Minibinder variants against AP-4-A phosphorylase

The target was AP-4-A phosphorylase from Actinomycetes, possibly one domain of the full protein. Its site consisted mostly of loops, with a strand and part of a helix alongside. The binder was a helical protein of 88 residues. All structures and binding effects described here were computed, and none was measured.

Target sequence: MIDDDITVESPYVRRRGGDSRRSDGDDVTGCLFCKTDDPSLNGVLIEKELFYVRWDNFPVAEGHVEIVPKRHVASYFDLTREEAAEAYEIIGQARDLLDKKYQPAGYTIGVNEGRAAGRTIDHLHIHLIPRHEGDVPDPRGGVRGVLPGPDPDEWSSRT

Starting binder sequence: MSEELKRILEELEENPREIAEEYIENGLIDPDEINVEDLPEESLEELYELWLRWAEELGQEPPPGPRGRKSFKRYLRSKVEMMVARLQ

The predicted pose of the binder on its target:
């Protein structure tokens, strides 16, 4: 008598041995963000157990950095609770260091979640962008400016 | 200085930041006196075009024109600062 029914834990993957997590080793060989030990590709500023902070290679402001999980995970919403807690802490550490170095007036913090939001590399990176007074003519709207609105002055930043 | 630097920058076609780091590490460029604006404009233009191609390969599209050139110069300065920090 065989009762394979007892071993069914998930309707998705049964007795495959793999879980829902990706096999990160093979998928990560070409990923820029996975190469934390290659200083030619990653200027690592702060490193913790689950996250690191790197200089952006295409910065839009002085001190533009990214907070990146060491695990190859694409979505902010797939972080574990431990990862989310460390992300909060290391973002604060990055802010403190950037405050001392650049004395910015503020920060823009964001994630391009999904291709429709502009993600092009499928490894999560949280942008931390120092802001200075006068860095744009009119900073009102903040992150709303990622989409064109009813802007009578045509203040697009793409000029 | 400028002829050797120009040739080096012309050789930075595939990975300009790695090559620049190697030359600074070997003492070819004084890290404390590096001013990226002092490089010949022709060499900076070639590096900038390589940097833009690298951005496109990664799906990162910095702004074109003067804002993109500012982004490129910020990138170079941050690499120099990291190399200087490692040498100390």
């Amino acid at each position: 008598m065989i009762d394979d029914d007892i071993t069914v834990e998930s309707p998705y993957v049964r007795r495959r041995g793999g879980d829902s997590r990706r096999s990160d080793g093979d998928d990560v060989t070409g990923c820029l963000f996975c190469k934390t030990d290659d200083p030619s590709l990653n200027g690592v500023l702060i490193e913790k157990e689950l996250f690191y902070v790197r200089w952006d290679n295409f910065p839009v402001a002085e001190g533009h950095v990214e907070i990146v999980p060491k695990r190859h995970v694409a979505s902010y919403f797939d972080l574990t609770r431990e990862e989310a807690a460390e992300a909060y802490e290391i973002i604060g550490q990055a802010r403190d260091l950037l405050d001392k170095k650049y004395q910015p007036a503020g920060y823009t913090i964001g994630v391009n979640e999904g291709r429709a939001a502009g993600r092009t590399i499928d490894h999560l990176h949280i942008h931390l962008i120092p802001r200075h007074e006068g860095d744009v003519p009119d900073p009102r709207g903040g992150v709303r400016g990622v989409l064109p609105g009813p802007d009578p002055d045509e203040w697009s930043s793409r000029t | 200085m400028s002829e050797e630097l120009k040739r080096i920058l012309e050789e930075l076609e595939e990975n300009p930041r790695e090559i620049a780091e190697e030359y600074i590490e070997n003492g070819l460029i004084d890290p404390d006196e590096i001013n990226v604006e002092d490089l010949p404009e022709e060499s900076l233009e070639e590096l900038y075009e390589l940097w833009l191609r690298w951005a496109e390969e990664l799906g990162q599209e910095p702004p074109p024109g003067p804002r993109g050139r500012k982004s490129f110069k910020r990138y170079l300065r941050s690499k120099v600062e990291m190399m200087v920090a490692r040498l100390q």

In the starting design, which served as the first lead, the binder's second helix gathered around target Asn57 and Phe58. Its third helix covered target Trp55 and the loop from Pro59 to Glu62, and also reached Pro39, Gly43 and Lys101.

The first design changed binder Glu81 to Gln, at a third-helix position that formed a salt bridge with target Lys101. It ranked worse than the start and gave no reliable pose. Glutamine keeps the size of glutamate without its charge, so the charge probably mattered.

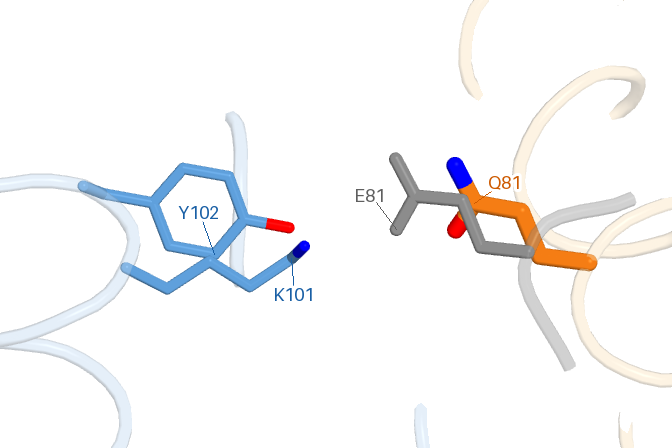
Glu81 to Gln near target Lys101 and Tyr102, with the old side chain gray, the new one orange and target residues blue. Only one of the repeated predictions is pictured each time, with dashes for its possible hydrogen bonds; some don't hold up in repeat predictions, and the text doesn't count them.

Binder Ser71, also in the third helix, hydrogen-bonded to the backbone of target Pro59. The predicted effect of Ser71 to Val was negative. The binder could not be placed with confidence, possibly because valine has no hydroxyl to make that bond.

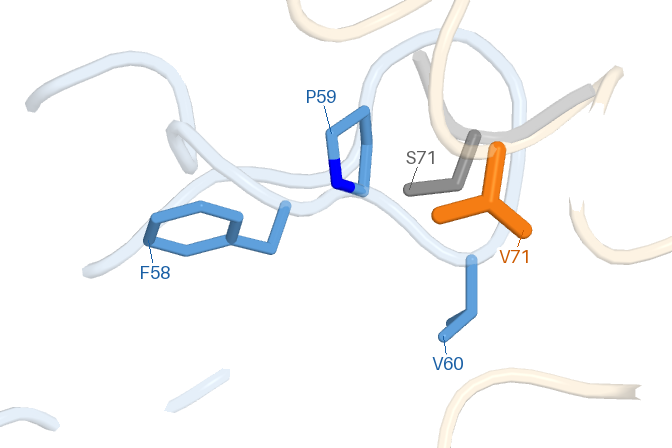
Ser71 to Val beside target Phe58, Pro59 and Val60.

Ala55 to Glu and Pro62 to Asp came together. In the binder, the second-helix alanine lay against target Phe58, while the loop proline had no steady partner. The pair was predicted to destabilize the complex, and its pose was uncertain. A carboxylate against an aromatic ring may be unfavorable, but neither mutation was tested alone.

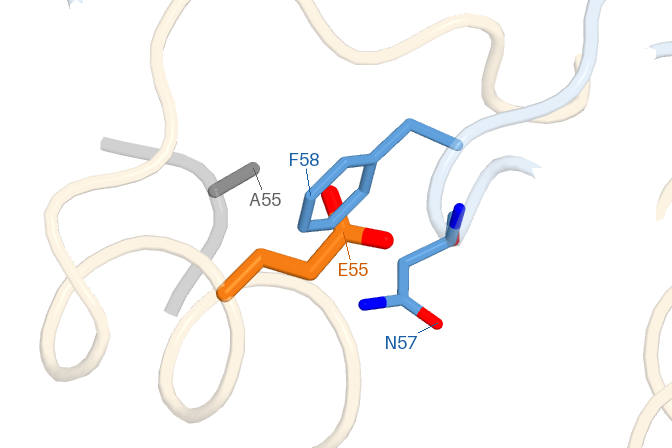
Ala55 to Glu beside target Asn57 and Phe58.

Another design combined Ala55 to Leu with Leu58 to Phe in the second helix. Both original residues touched target Phe58, and the leucine's backbone hydrogen-bonded to target Thr120. The modelled interface deteriorated, leaving no dependable pose. The larger side chains may have crowded the target's ring.

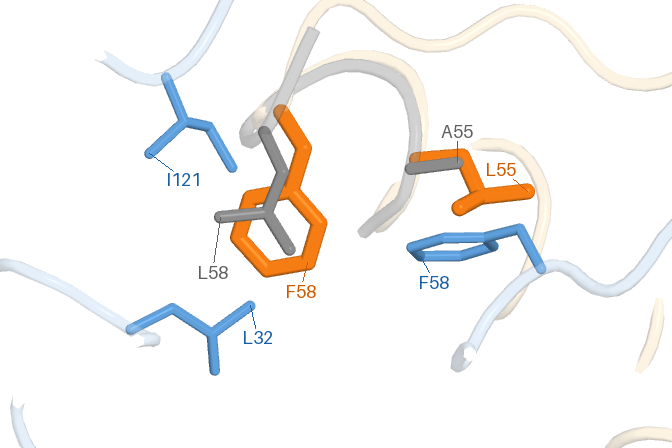
Leu58 to Phe and Ala55 to Leu among target Leu32, Phe58 and Ile121.

Trp51 to Met was paired with Glu81 to Tyr. The second-helix tryptophan rested on target Phe58 and hydrogen-bonded to the Asn57 backbone, while the glutamate paired with target Lys101. This design ranked worse. No trustworthy pose emerged, and losing either polar interaction could have been responsible.

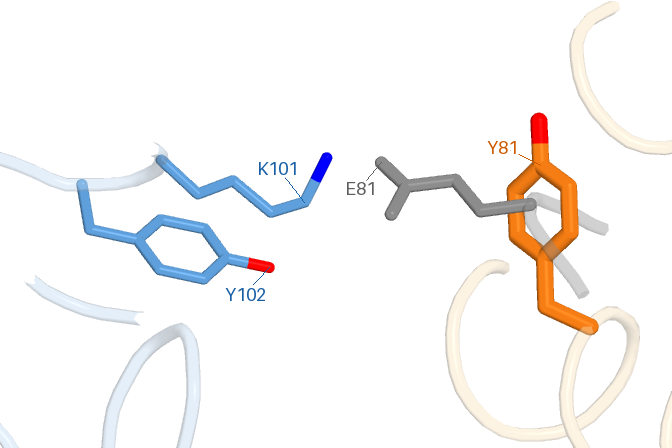
Glu81 to Tyr near target Lys101 and Tyr102.

Arg74 to Trp replaced a third-helix residue that lay along target Pro59, Ala61 and Glu62, with a hydrogen bond to the Val60 backbone and a salt bridge to Glu62. The modelled interface improved, and this design became the current lead. In a shifted pose, the tryptophan covered target Pro59 through Glu62, and binder Leu58 lost its bond to target Thr120. A broad ring on this largely nonpolar loop apparently outweighed the lost polar contacts.

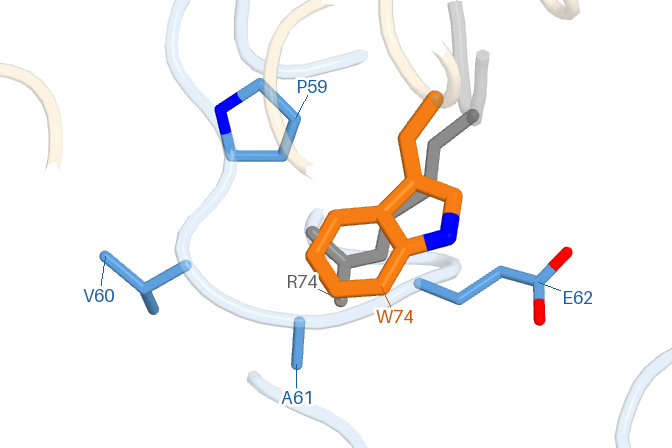
Arg74 to Trp against target Pro59, Val60, Ala61 and Glu62.

On that background, Trp51 to Phe altered the residue that touched target Phe58 and bonded to the Asn57 backbone. The predicted effect was strongly negative, with no reliable pose. Phenylalanine is aromatic but smaller and lacks the indole NH, which suggests that the hydrogen bond, the larger ring or both were needed.

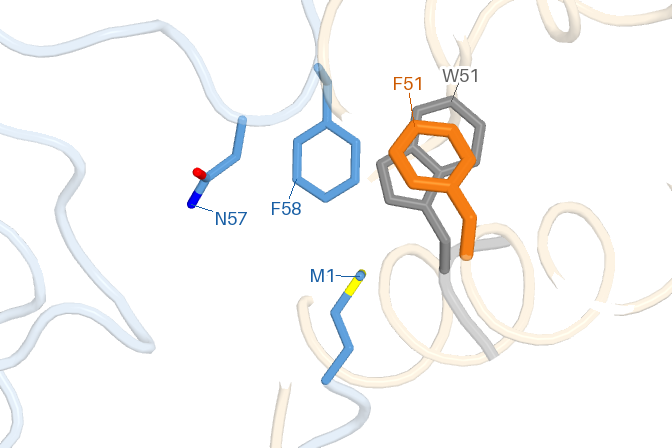
Trp51 to Phe near target Met1, Asn57 and Phe58.

Pro16 to Ile changed a first-helix residue with no steady target contact. The design ranked far better and became the current lead, retaining Trp74. The isoleucine made no steady contact either, but the pose shifted, bringing binder Leu9, Glu13 and Met82 against target Leu41, Ser40 and Val44, respectively. Proline constrains the backbone and disrupts helices, so its removal may have let the first helix settle toward the target.

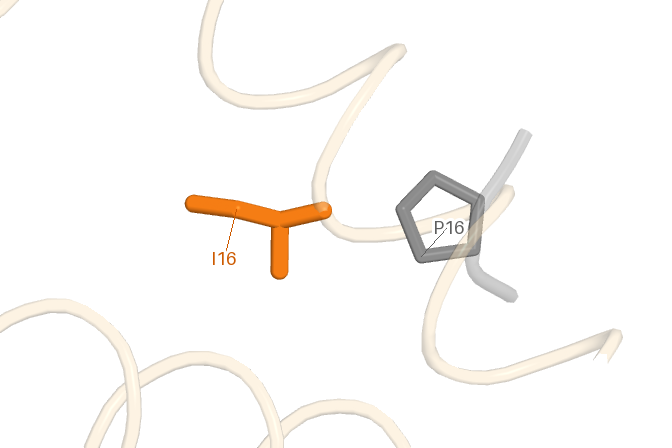
Pro16 to Ile, with no target residue close enough to be drawn.

Binder Ala85, late in the third helix, had no lasting contact with the target. Ala85 to Glu left the ranking essentially unchanged and was not kept. The glutamate found no partner, probably because it faced solvent.

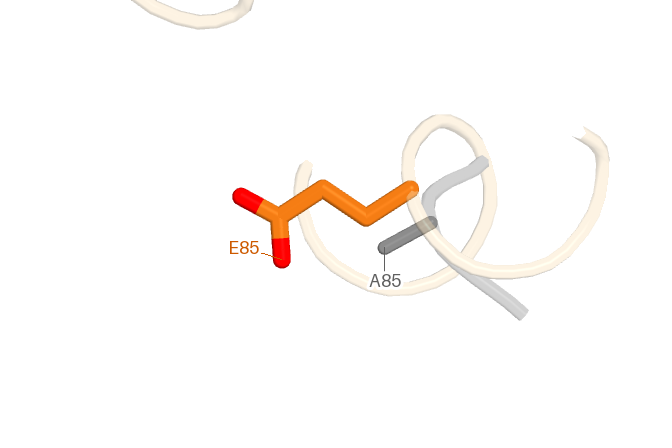
Ala85 to Glu, with no target residue within drawing range.

Tyr75 to Ile replaced a third-helix ring that leaned on target Asn57. It was predicted to destabilize the complex. The isoleucine touched target Trp55, Asn57 and Pro59, and binder Ser71 gained packing against Pro59. However, binder Glu13 and Arg86 lost touch with target Ser40 and Pro39, and binder Lys79 moved its hydrogen bond from the backbone of target Pro39 to that of Leu41. The local gains may not have repaid this disturbance.

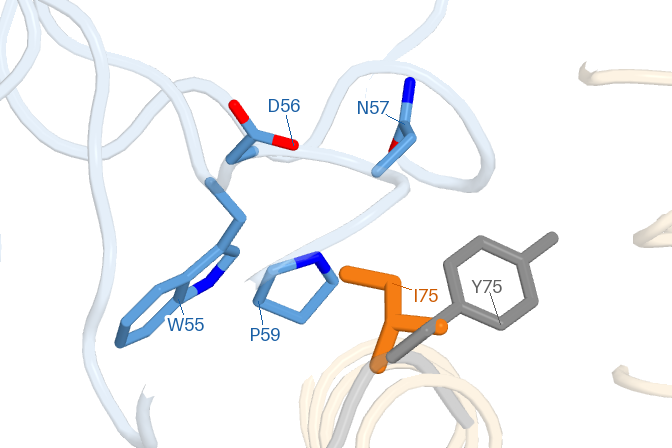
Tyr75 to Ile among target Trp55, Asp56, Asn57 and Pro59.

In the binder's first helix, Glu13 touched target Ser40 and sat near the like charge of Asp38. Glu13 to Arg ranked about level with the current lead and was set aside. Arginine kept the contact with target Ser40 and formed a salt bridge with Asp38, perhaps one too exposed to water to add much.

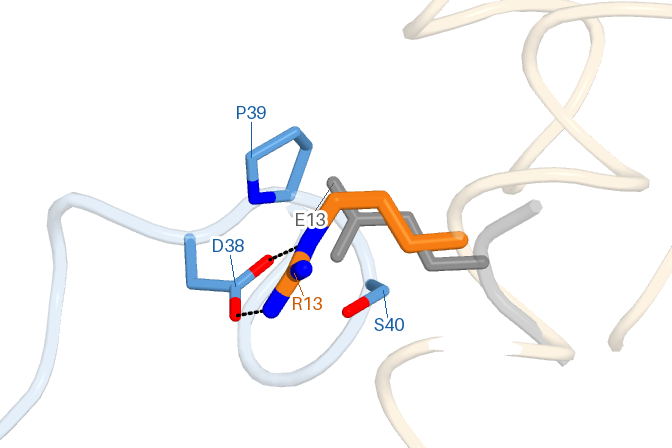
Glu13 to Arg beside target Asp38, Pro39 and Ser40.

Glu13 to Gln was then combined with Arg86 to Lys, changing the contact with target Ser40 and a third-helix contact with target Pro39. The predicted effect was neutral, and the current lead stood. The glutamine touched target Leu41, while the lysine had no steady partner. Both positions seemed tolerant, although opposing effects could have cancelled.

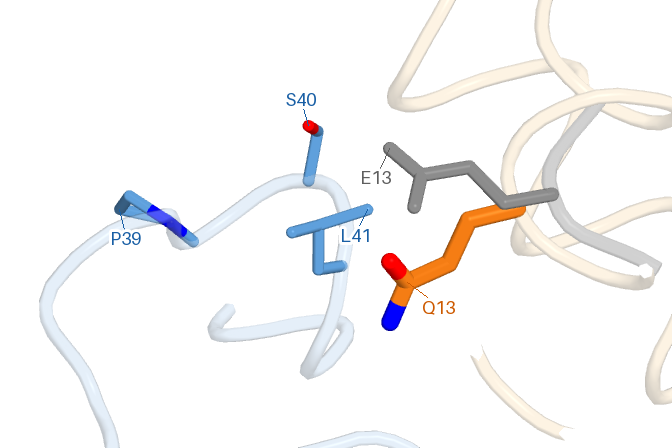
Glu13 to Gln beside target Pro39, Ser40 and Leu41.

Trp51 to Leu and Ser71 to Leu replaced the residues that hydrogen-bonded to the backbones of target Asn57 and Pro59. The modelled interface deteriorated sharply. Both bonds disappeared, although binder Leu51 still touched target Phe58 and binder Leu71 spread across target Pro59 through Glu62. As the pose shifted, binder Arg67 bonded to the target Val60 backbone, and binder Trp74 traded target Val60 and Ala61 for Trp55 and Gly63. The new contacts apparently could not replace the old bonds, though the two mutations' shares could not be separated.

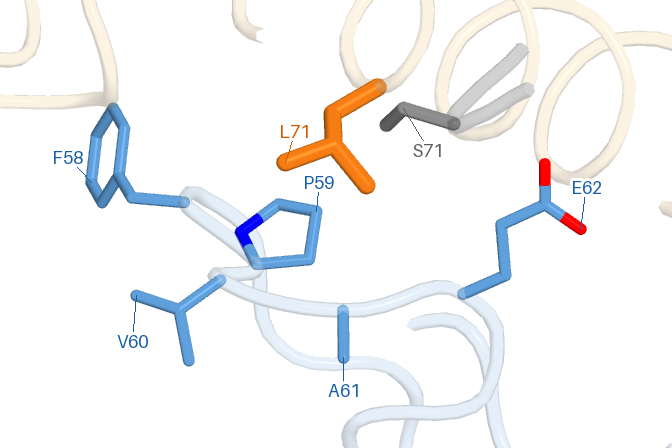
Ser71 to Leu along the target loop from Phe58 to Glu62.

Pro62 to Val came with Ser78 to Asn. The binder's loop proline had no steady contact, and its third-helix serine lay against target Trp55. The pair was predicted to stabilize the complex, and both mutations entered the current lead. The valine reached target Phe58, while the asparagine stayed on Trp55. Extra nonpolar cover for target Phe58 is a plausible cause, but either mutation could have contributed.

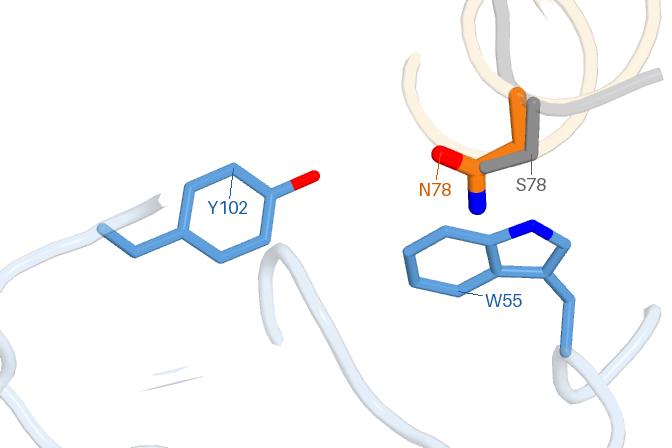
Ser78 to Asn near target Trp55 and Tyr102.

Trp74 to Lys exchanged the ring covering target Pro59 through Glu62 for a flexible, charged chain. It ranked worse than the current lead. In a shifted pose, the lysine touched target Pro59, Ala61 and Glu62 but missed Val60, while binder Tyr75 reached target Pro59 and binder Arg77 formed a salt bridge with target Glu62. Like arginine, lysine probably covered this loop less well than tryptophan.

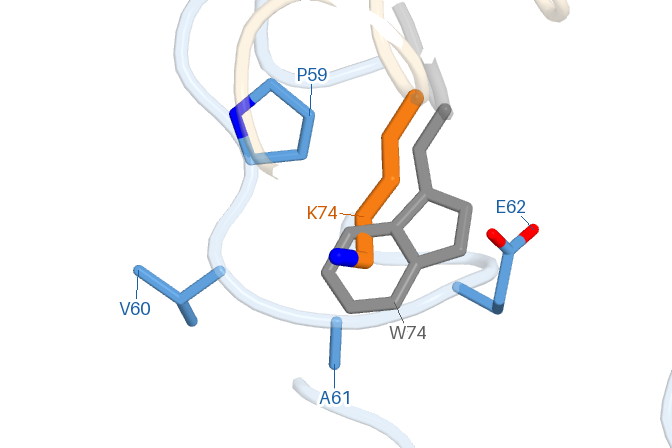
Trp74 to Lys against target Pro59, Val60, Ala61 and Glu62.

The best design overall carried Pro16 to Ile, Pro62 to Val, Arg74 to Trp and Ser78 to Asn. It ranked far better than the start, and its interface was predicted with confidence.

Final binder sequence: MSEELKRILEELEENIREIAEEYIENGLIDPDEINVEDLPEESLEELYELWLRWAEELGQEVPPGPRGRKSFKWYLRNKVEMMVARLQ

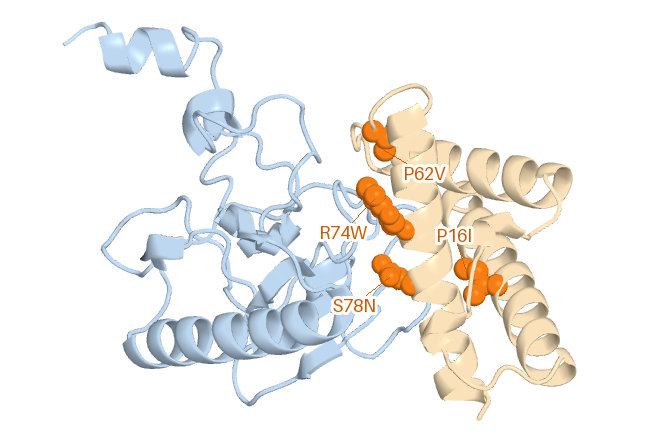
The whole final complex, with the target pale blue, the binder pale orange and side chains that differ from the start as orange spheres.

The predictions favored a binder that combined nonpolar cover of the target's Asn57 to Glu62 loop with hydrogen bonds to its backbone. On the binder, that meant tryptophan at 51 and 74 and a small hydroxyl side chain at 71, supported by tyrosine at 75 and a negative charge at 81 facing target Lys101. They also favored isoleucine over proline at binder position 16, away from the contact surface, and Val62 with Asn78 as a pair.

The predictions argued against long cationic chains at binder position 74, against giving up hydrogen-bond donors at 51 and 71, and, from paired mutations only, against acidic residues at 55 and 62 or extra bulk at 55 and 58. Charge changes at binder positions 13 and 85 offered no predicted gain.